Researcher: The target is an AraC effector-binding domain-containing protein from Chloroflexota, possibly just one domain of it: MEFIMKSNEVRITELKGMKVVSFVGFGAEPEGMALSAMFEWAAKHDYFNSEQPRCFGFNNPDPSPGSSNYGYEVWLAIPEGISVEDKPVKEFGGGLYAVSNCYGNIEQAGTFIPSSWKKLVEWVENSPYQMGKHQWLEEQLPFQGLSLPEMNTQGKLNLDLFLPIRK

The starting design is an 81-residue minibinder: DKYIWIILWAVILALRIAFRRSDSDSDSESEYRYPLKNGTLSERVIRRKGVITILVTVDTEEETLNYRFVYKDGNLDAYIE

Co-folded model of the target and the binder:
């Protein structure tokens, strides 16, 4: 139990500033709304050609006590030199993050994702770093171990968790 | 393969939607269509007794690709149709 070598290894990463387009959902299941809007836009604009673009998500607004409704916002990173004409572009300033990988069966996401966030917060609390005030992020990654056209037997949800920090 | 990551993203999205619903144990069938620059990606998502089958069609001017994905208990199998 002394290794955290699986999905819990913490990395310190500086995200560079980037341009993003934003997609939002609000309701009881806002993640599906935001992700669907992002995928529809990205597919139409050829962003799925030769490499996966980076896709980040976060609650906005966060869930409140006494409400079943909350928000989710998705940022799709736009490569340098690409013009976007049909949606407003946001500037994300980047920042310093503690990052850990979060990996598991998708039907258990309601358990392993919060647990992974809790472990990452505890790691930072026991480190020389302080919590930052910039936006926390979840990055959606491809399924591990699944590649086409070969069949394989794994299709687990795979995220990187970005917890804002400062020195 | 030119379409590999768009197909994988479509599957990720379908599974995330399917497991966000409060009645995720119920049998269901859903269909989604997404325009591509030069074609269409279509998905049919079929849930039966804890198994999710995702039928993906990429239909472009040059080709039609058909894939079947079967998800059960953390395992995802892919079949070229």
């Amino acid at each position: 139990m002394e290794f955290i070598m699986k999905s819990n290894e913490v990395r310190i990463t500086e995200l560079k500033g980037m341009k993003v387009v934003s997609f939002v959902g609000f309701g009881a299941e806002p993640e599906g709304m935001a992700l669907s809007a992002m995928f529809e836009w990205a597919a139409k604009h050829d962003y799925f050609n030769s490499e996966q673009p980076r896709c980040f998500g976060f609650n906005n607004p966060d869930p409140s006590p006494g409400s079943s409704n909350y928000g989710y916002e998705v940022w799709l990173a736009i490569p340098e030199g690409i013009s976007v004409e049909d949606k407003p572009v946001k500037e994300f300033g980047g920042g310093l993050y503690a990052v850990s990988n979060c990996y598991g069966n998708i039907e258990q996401a309601g358990t392993f994702i919060p647990s992974s966030w809790k472990k990452l917060v505890e790691w930072v609390e026991n480190s020389p770093y302080q919590m930052g005030k910039h936006q926390w992020l979840e990055e959606q990654l491809p399924f591990q171990g699944l590649s086409l056209p070969e069949m394989n037997t794994q299709g687990k949800l795979n995220l990187d968790l970005f917890l804002p920090i400062r020195k | 393969d030119k379409y590999i990551w768009i197909i994988l993203w479509a599957v990720i999205l379908a599974l995330r939607i399917a497991f966000r619903r409060s009645d995720s144990d119920s049998d269901s069938e859903s269909e989604y269509r997404y325009p591509l620059k030069n074609g269409t990606l279509s998905e049919r998502v079929i849930r039966r007794k804890g198994v999710i089958t995702i039928l993906v069609t990429v239909d472009t001017e040059e080709e039609t690709l058909n894939y079947r994905f079967v998800y059960k208990d953390g395992n995802l199998d892919a079949y070229i149709e």

What is the site like?

Modeller: All structures and binding effects here are computed predictions, not measurements. The binder's first helix lies along a largely hydrophobic surface formed by target Leu35, Met38, Phe39, Phe48, Ile106, Phe143, Leu146 and Leu148. Target Gln140 offers a polar partner within it, and Glu31 and Glu107 add negative charge. The binder's strands make further contacts on either side.

Researcher: The first step is I6L+R20M. What happens?

Modeller: Predicted affinity increases, and this becomes the incumbent, the best design so far. In the binder's helix, Leu6 keeps the isoleucine's contacts with target Phe39 and Ala43 but loses Phe48. Met20 rests against target Glu31, giving up the arginine's salt bridge to it and hydrogen bond to Tyr70. Leucine suits a helix better than isoleucine, which may help, but the mutations cannot be credited separately.

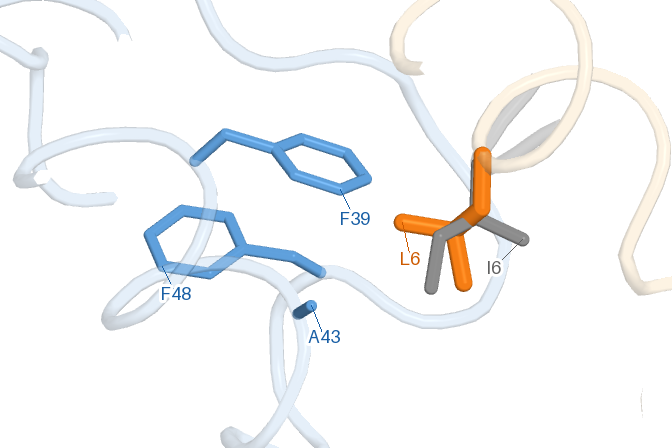
I6L beside target Phe39, Ala43 and Phe48, with the old side chain gray, the new one orange and target residues blue. Only one of the repeated predictions is pictured each time, with dashes for its possible hydrogen bonds; the text counts only contacts that most of the models share.

Researcher: What about L36I+L76Y, both in strands?

Modeller: The pair is predicted to weaken binding greatly. Binder Leu36 sits against target Ala43, which Ile36 only grazes. Tyr76 adds target Met151 and Gly155 to the leucine's contact with Gln154, but the binder's helix loses contacts with target Phe48 and Ile106. The bulkier ring may disturb how the binder sits.

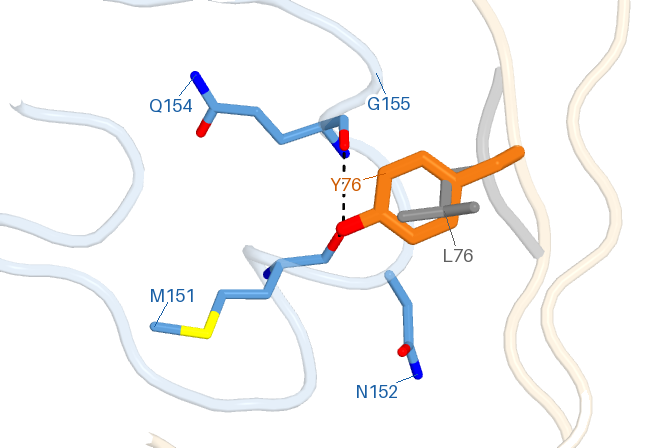
L76Y with target Met151, Asn152, Gln154 and Gly155.

Researcher: And Y71L+I80F?

Modeller: Predicted affinity decreases sharply. On the binder's fourth strand, Tyr71 hydrogen-bonds to target Glu107 and touches Gly155, whereas leucine, shorter and without a hydroxyl, finds no lasting partner. On the fifth strand, Phe80 keeps target Pro149 but loses Leu148. Either loss could matter.

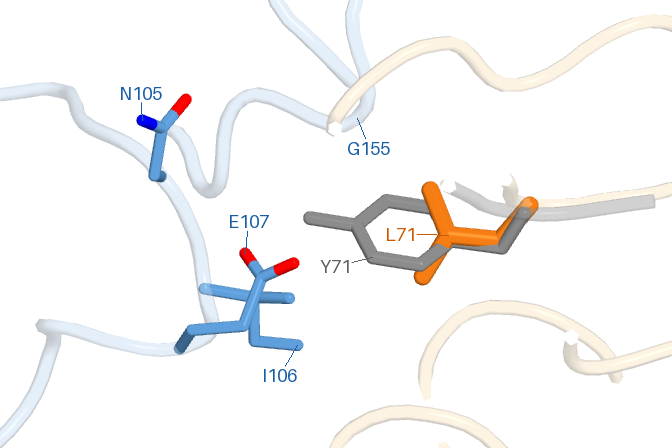
Y71L with target Asn105, Ile106, Glu107 and Gly155.

Researcher: How does L15Y+L36D fare?

Modeller: Predicted affinity falls steeply, and no reliable bound arrangement emerges. In the incumbent, binder Leu15 touches target Ile106 from the helix, and binder Leu36 touches target Ala43. Tyrosine may crowd the first spot, while aspartate brings a charge to a nonpolar contact at the second.

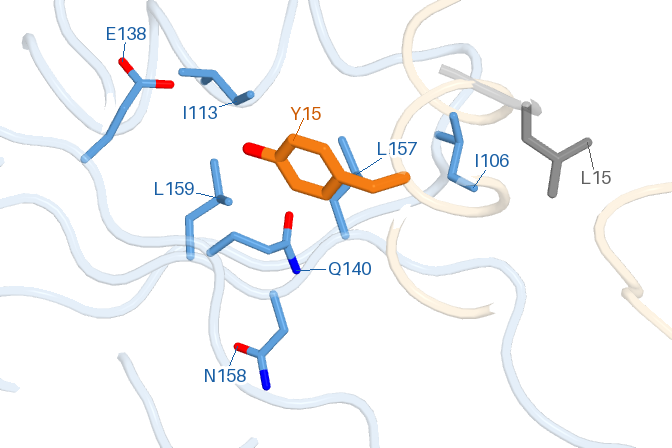
L15Y laid onto the earlier design's pose, near target Ile106, Gln140 and Leu157.

Researcher: What does W9L+F19H do in the helix?

Modeller: It is predicted to weaken binding substantially. Binder Trp9 spans target Met38, Phe39, Gln52, Cys55 and Phe143, while leucine reaches only Met38 and Phe39. His19 retains the phenylalanine's contact with target Glu107 but loses Ile106. Both mutations remove hydrophobic surface, a plausible cause.

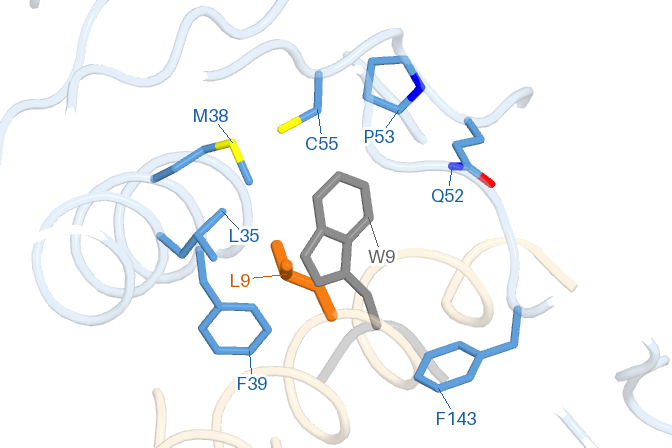
W9L with target Met38, Phe39, Gln52, Cys55 and Phe143.

Researcher: Next is L13S+G74P.

Modeller: Predicted affinity drops a long way, and the binder's placement becomes uncertain. Its Leu13 normally nestles against target Leu35, Ser36 and Phe39, a surface that small, polar serine would cover poorly. Binder Gly74 lies in a loop skimming target Gly155 and its neighbours, where proline could restrict the backbone.

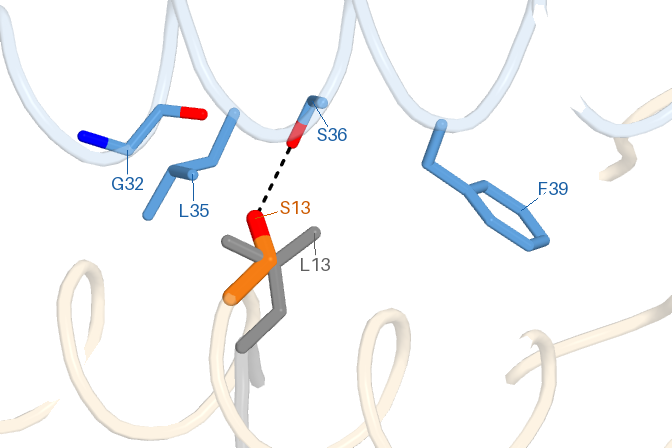
L13S with target Gly32, Leu35, Ser36 and Phe39.

Researcher: What comes of I12Q+P35E?

Modeller: This step is predicted to strengthen binding, and both mutations carry forward. In the helix, Gln12 keeps the isoleucine's contact with target Phe143 and loses Ile106, while binder Arg16 regains a hydrogen bond to target Gln140. Glu35 trades the proline's contact with target Glu40 for a loose approach to Ala43 and Lys44. Removing proline from a strand and bringing an acid near a lysine could both help, though neither effect is isolated.

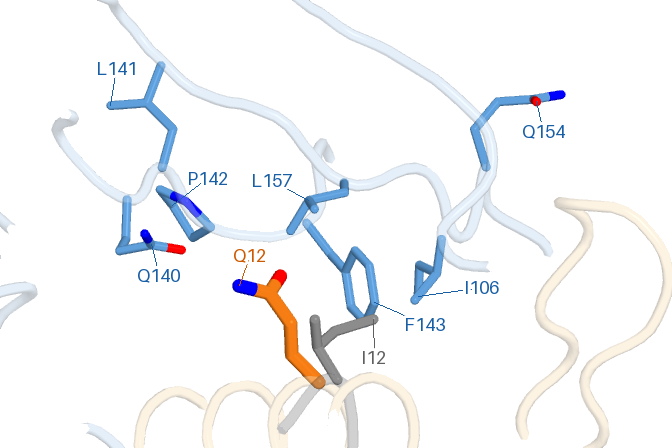
I12Q with target Ile106, Gln140, Phe143 and Leu157.

Researcher: M20R+E35P restores two starting residues. What is the result?

Modeller: Predicted affinity decreases. Binder Arg20 recovers its salt bridge with target Glu31 and hydrogen bond to Tyr70, Pro35 only brushes the target's helix, and binder Leu15 loses target Phe143. So Met20 and Glu35 are favored as a pair. An exposed salt bridge may barely repay the cost of shedding water, or the proline may be responsible.

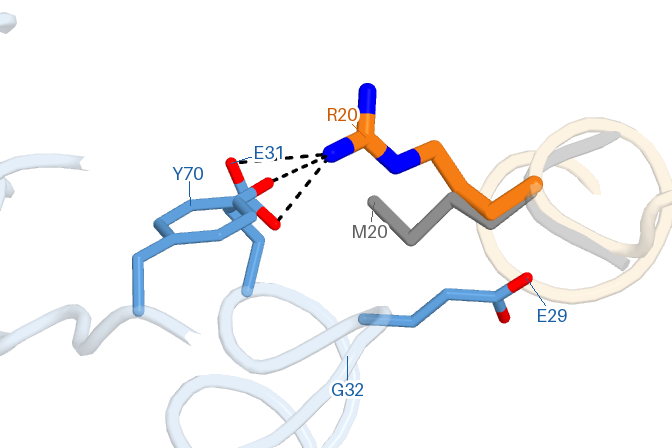
M20R with target Glu29, Glu31, Gly32 and Tyr70.

Researcher: What about L15P+L76N?

Modeller: A large decrease in affinity is predicted, with no dependable model of the complex. Binder Leu15 touches target Ile106 and Phe143, and proline would probably distort the helix there. Binder Leu76 also touches Phe143, while its backbone hydrogen-bonds to target Thr153. Asparagine is a poorer partner for that aromatic ring.

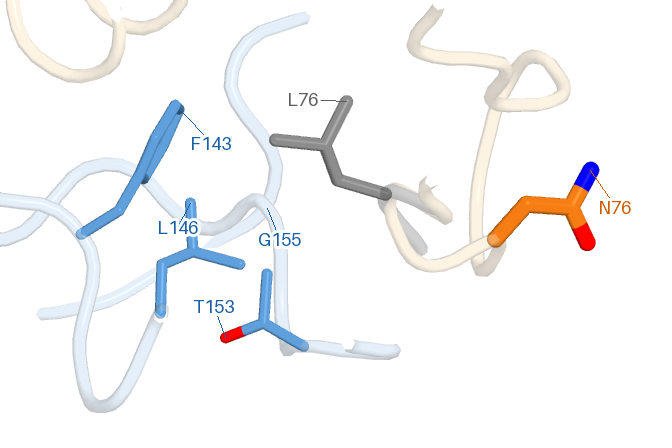
L76N laid onto the earlier design's pose, near target Phe143, Leu146, Thr153 and Gly155.

Researcher: And L6P+E35Y?

Modeller: Together they are predicted to weaken binding greatly. Binder Pro6 keeps target Phe39 but loses the leucine's contact with Ala43, and it lacks the backbone hydrogen that helices use for bonding. Tyr35 makes a backbone hydrogen bond with target Lys44, though the complementary charge is gone. Any benefit from that bond is evidently outweighed.

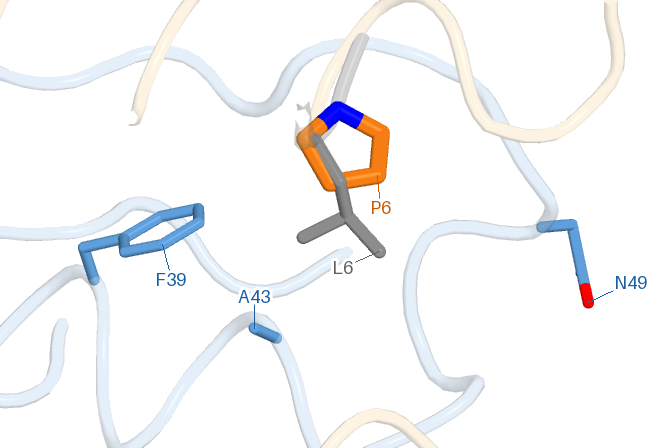
L6P with target Phe39, Ala43 and Asn49.

Researcher: How does F19Y+A78Q turn out?

Modeller: Predicted affinity decreases markedly, and the binder adopts a different pose. Its Phe19 lies against target Ile106 and Glu107, whereas Tyr19 meets the target's stretch from Pro63 to Tyr70, hydrogen-bonding to the backbone of Ser64 and Ser67. On the fifth strand, Ala78 shares a backbone hydrogen bond with target Met151, but Gln78 has no consistent contact. The tyrosine's new bonds belong to the altered pose, so they do not add to the original interface.

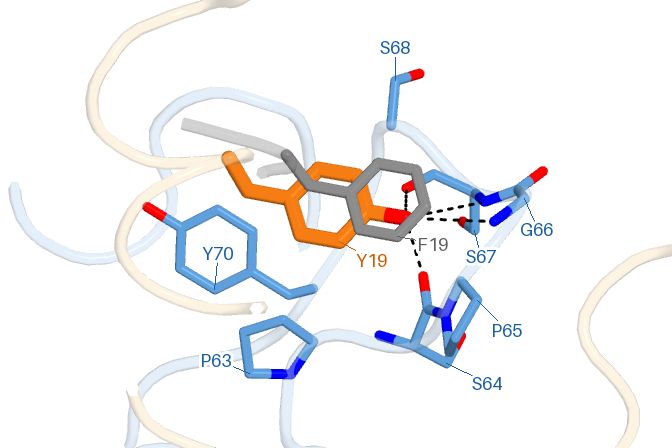
F19Y with the old binder laid onto the new pose, near target Pro63, Ser64, Ser67 and Tyr70.

Researcher: Then comes W9Y+D77Y.

Modeller: Predicted affinity increases, making this the incumbent. Binder Tyr9 keeps the tryptophan's contacts with target Met38, Phe39 and Gln140, exchanges Cys55 for Phe48 and Gln52, and hydrogen-bonds to Gln140. Binder Trp5 also gains a hydrogen bond to the backbone of target Ser50. Tyr77, like the aspartate before it, hardly reaches the target. That points to Tyr9, whose ring and hydroxyl suit a mixed nonpolar and polar pocket, though the step does not isolate it.

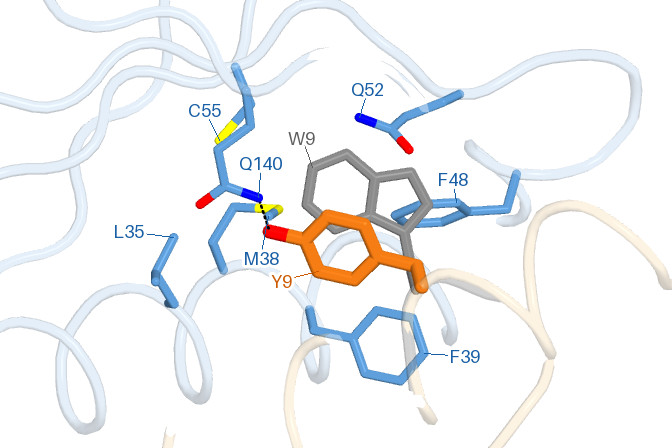
W9Y with target Met38, Phe39, Phe48, Gln52 and Gln140.

Researcher: What does D1E+D73S do in the loops?

Modeller: It is predicted to weaken binding severely, leaving no trustworthy pose. Binder Asp1 only skims target Leu148, and binder Asp73 sits near the like-charged target Glu107. Removing that repulsion might be expected to help, so the contacts do not explain the result.

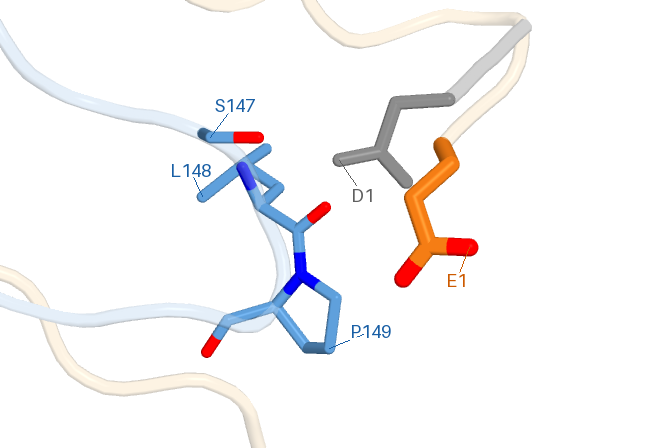
D1E laid onto the earlier design's pose, near target Ser147, Leu148 and Pro149.

Researcher: And R16Y+Y34I?

Modeller: Predicted affinity is essentially unchanged, so the incumbent stays. Binder Arg16 hydrogen-bonds to target Gln140 and touches Leu157, while Tyr16 instead lies against Glu31, Leu35 and Ile106. On the first strand, Ile34 preserves the tyrosine's contacts with target Phe39 and Glu40. New packing may offset the lost hydrogen bond.

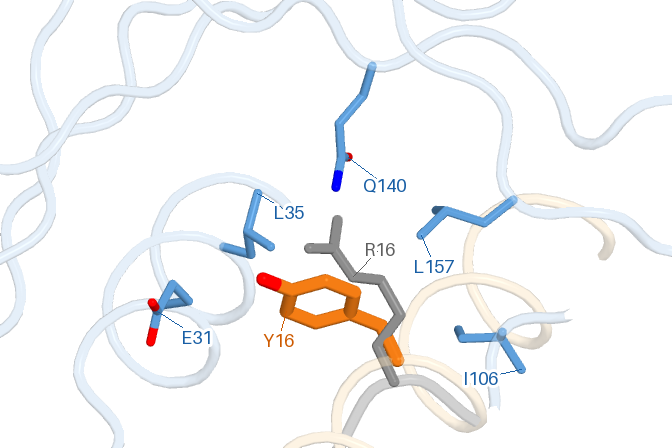
R16Y with target Glu31, Leu35, Ile106, Gln140 and Leu157.

Researcher: What about L15I+D73Q?

Modeller: Predicted affinity decreases steeply, and the binder has no well-defined position. Isoleucine branches closer to the backbone than leucine and may fit less well against target Ile106. Gln73 removes the charge near target Glu107, as serine does. Asp73 might support the binder's own loop, but the contacts cannot establish that.

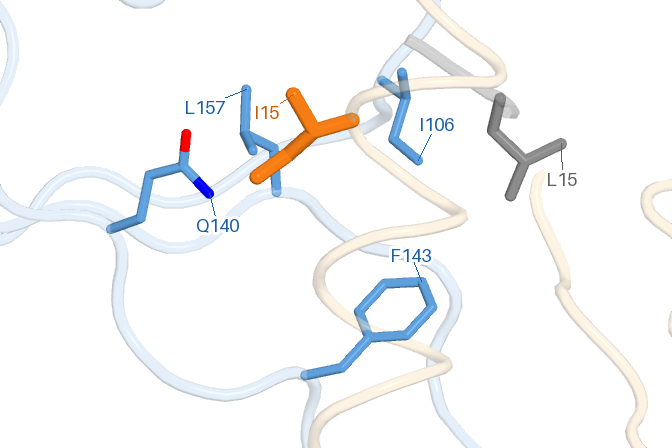
L15I laid onto the earlier design's pose, near target Ile106, Gln140, Phe143 and Leu157.

Researcher: How does M20F+K37L do?

Modeller: Binding is predicted to be much weaker, again without a reliable pose. Binder Met20 touches target Glu31, where a rigid ring may be harder to accommodate. The binder's loop residue Lys37 touches target Asp46, and leucine would remove a complementary charge.

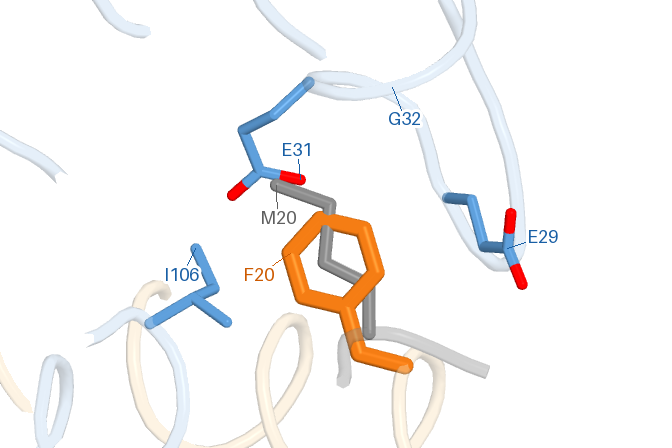
M20F with target Glu29, Glu31, Gly32 and Ile106.

Researcher: What happens with Y9W+R16Y?

Modeller: Predicted affinity decreases. Binder Trp9 regains target Cys55 but loses Phe48 and the hydrogen bond to Gln140. Tyr16 moves toward target Glu31, Gly32 and Leu35, so the arginine's bond to Gln140 goes too. Since R16Y is neutral alongside Y34I, this supports tyrosine at binder position 9, although Ile34 could be compensating in that comparison.

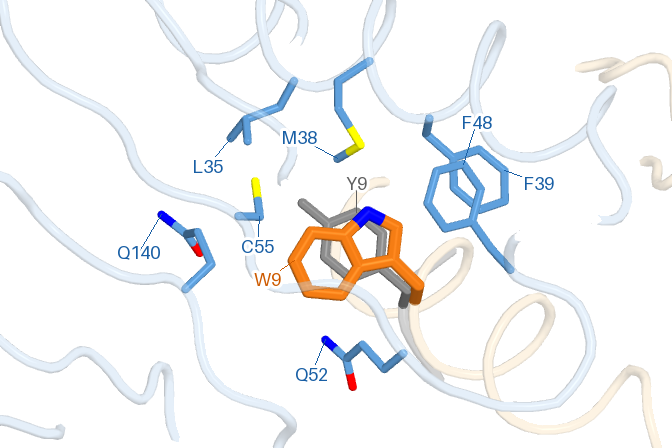
Y9W with target Met38, Phe39, Phe48, Cys55 and Gln140.

Researcher: And L6F+M20Y?

Modeller: They are predicted to weaken binding greatly. Binder Phe6 retains target Phe39 and Ala43 but loses the contact Leu6 now has with Phe48. Tyr20 leaves target Glu31 and only grazes Glu29. Binder Tyr9 also loses its hold on target Gln140, suggesting that the larger rings shift the helix.

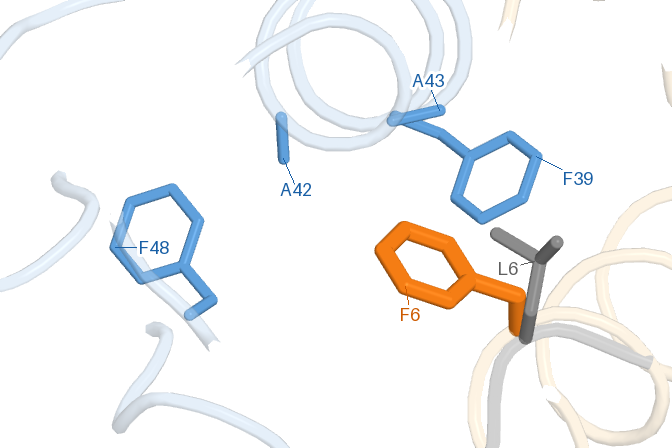
L6F with target Phe39, Ala42, Ala43 and Phe48.

Researcher: Which design is best overall?

Modeller: The incumbent from step 12, carrying I6L+W9Y+I12Q+R20M+P35E+D77Y. Its predicted affinity is far higher than the starting design's, and its interface is modelled with confidence, including a salt bridge from binder Glu35 to target Lys44.

Its sequence is: DKYIWLILYAVQLALRIAFMRSDSDSDSESEYRYELKNGTLSERVIRRKGVITILVTVDTEEETLNYRFVYKDGNLYAYIE

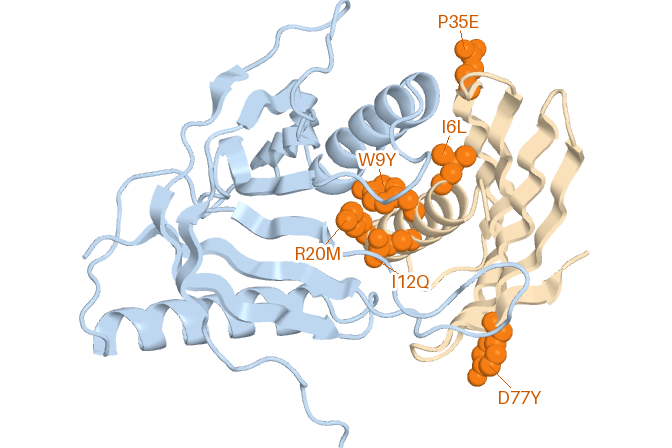
The final complex, with the target pale blue, the binder pale orange and side chains that differ from the start as orange spheres.

Researcher: So what does this target want from a binder?

Modeller: The predictions favor an unbroken helix with well-fitted hydrophobic side chains: binder Leu6 and Leu13 around target Phe39, and Leu15 and Phe19 against target Ile106. Position 9 appears to want an aromatic ring that can also hydrogen-bond to target Gln140. Polar Gln12 is accommodated beside target Phe143, flexible Met20 suits the edge by target Glu31, and position 16 can take arginine or, alongside Ile34, tyrosine.

Beyond the helix, the favored design sets binder Glu35 by target Lys44, Lys37 by target Asp46, Tyr71 by target Glu107 and Leu76 by target Phe143, with backbone hydrogen bonds to the target's loop around Thr153.

The predictions disfavor proline in the helix, small or polar replacements at binder positions 9, 13 and 19, aromatic rings at 6, 15 and 20, and replacing Leu36, Asp73 or Leu76. Because every step pairs two mutations, these preferences are inferences rather than proven effects of single residues.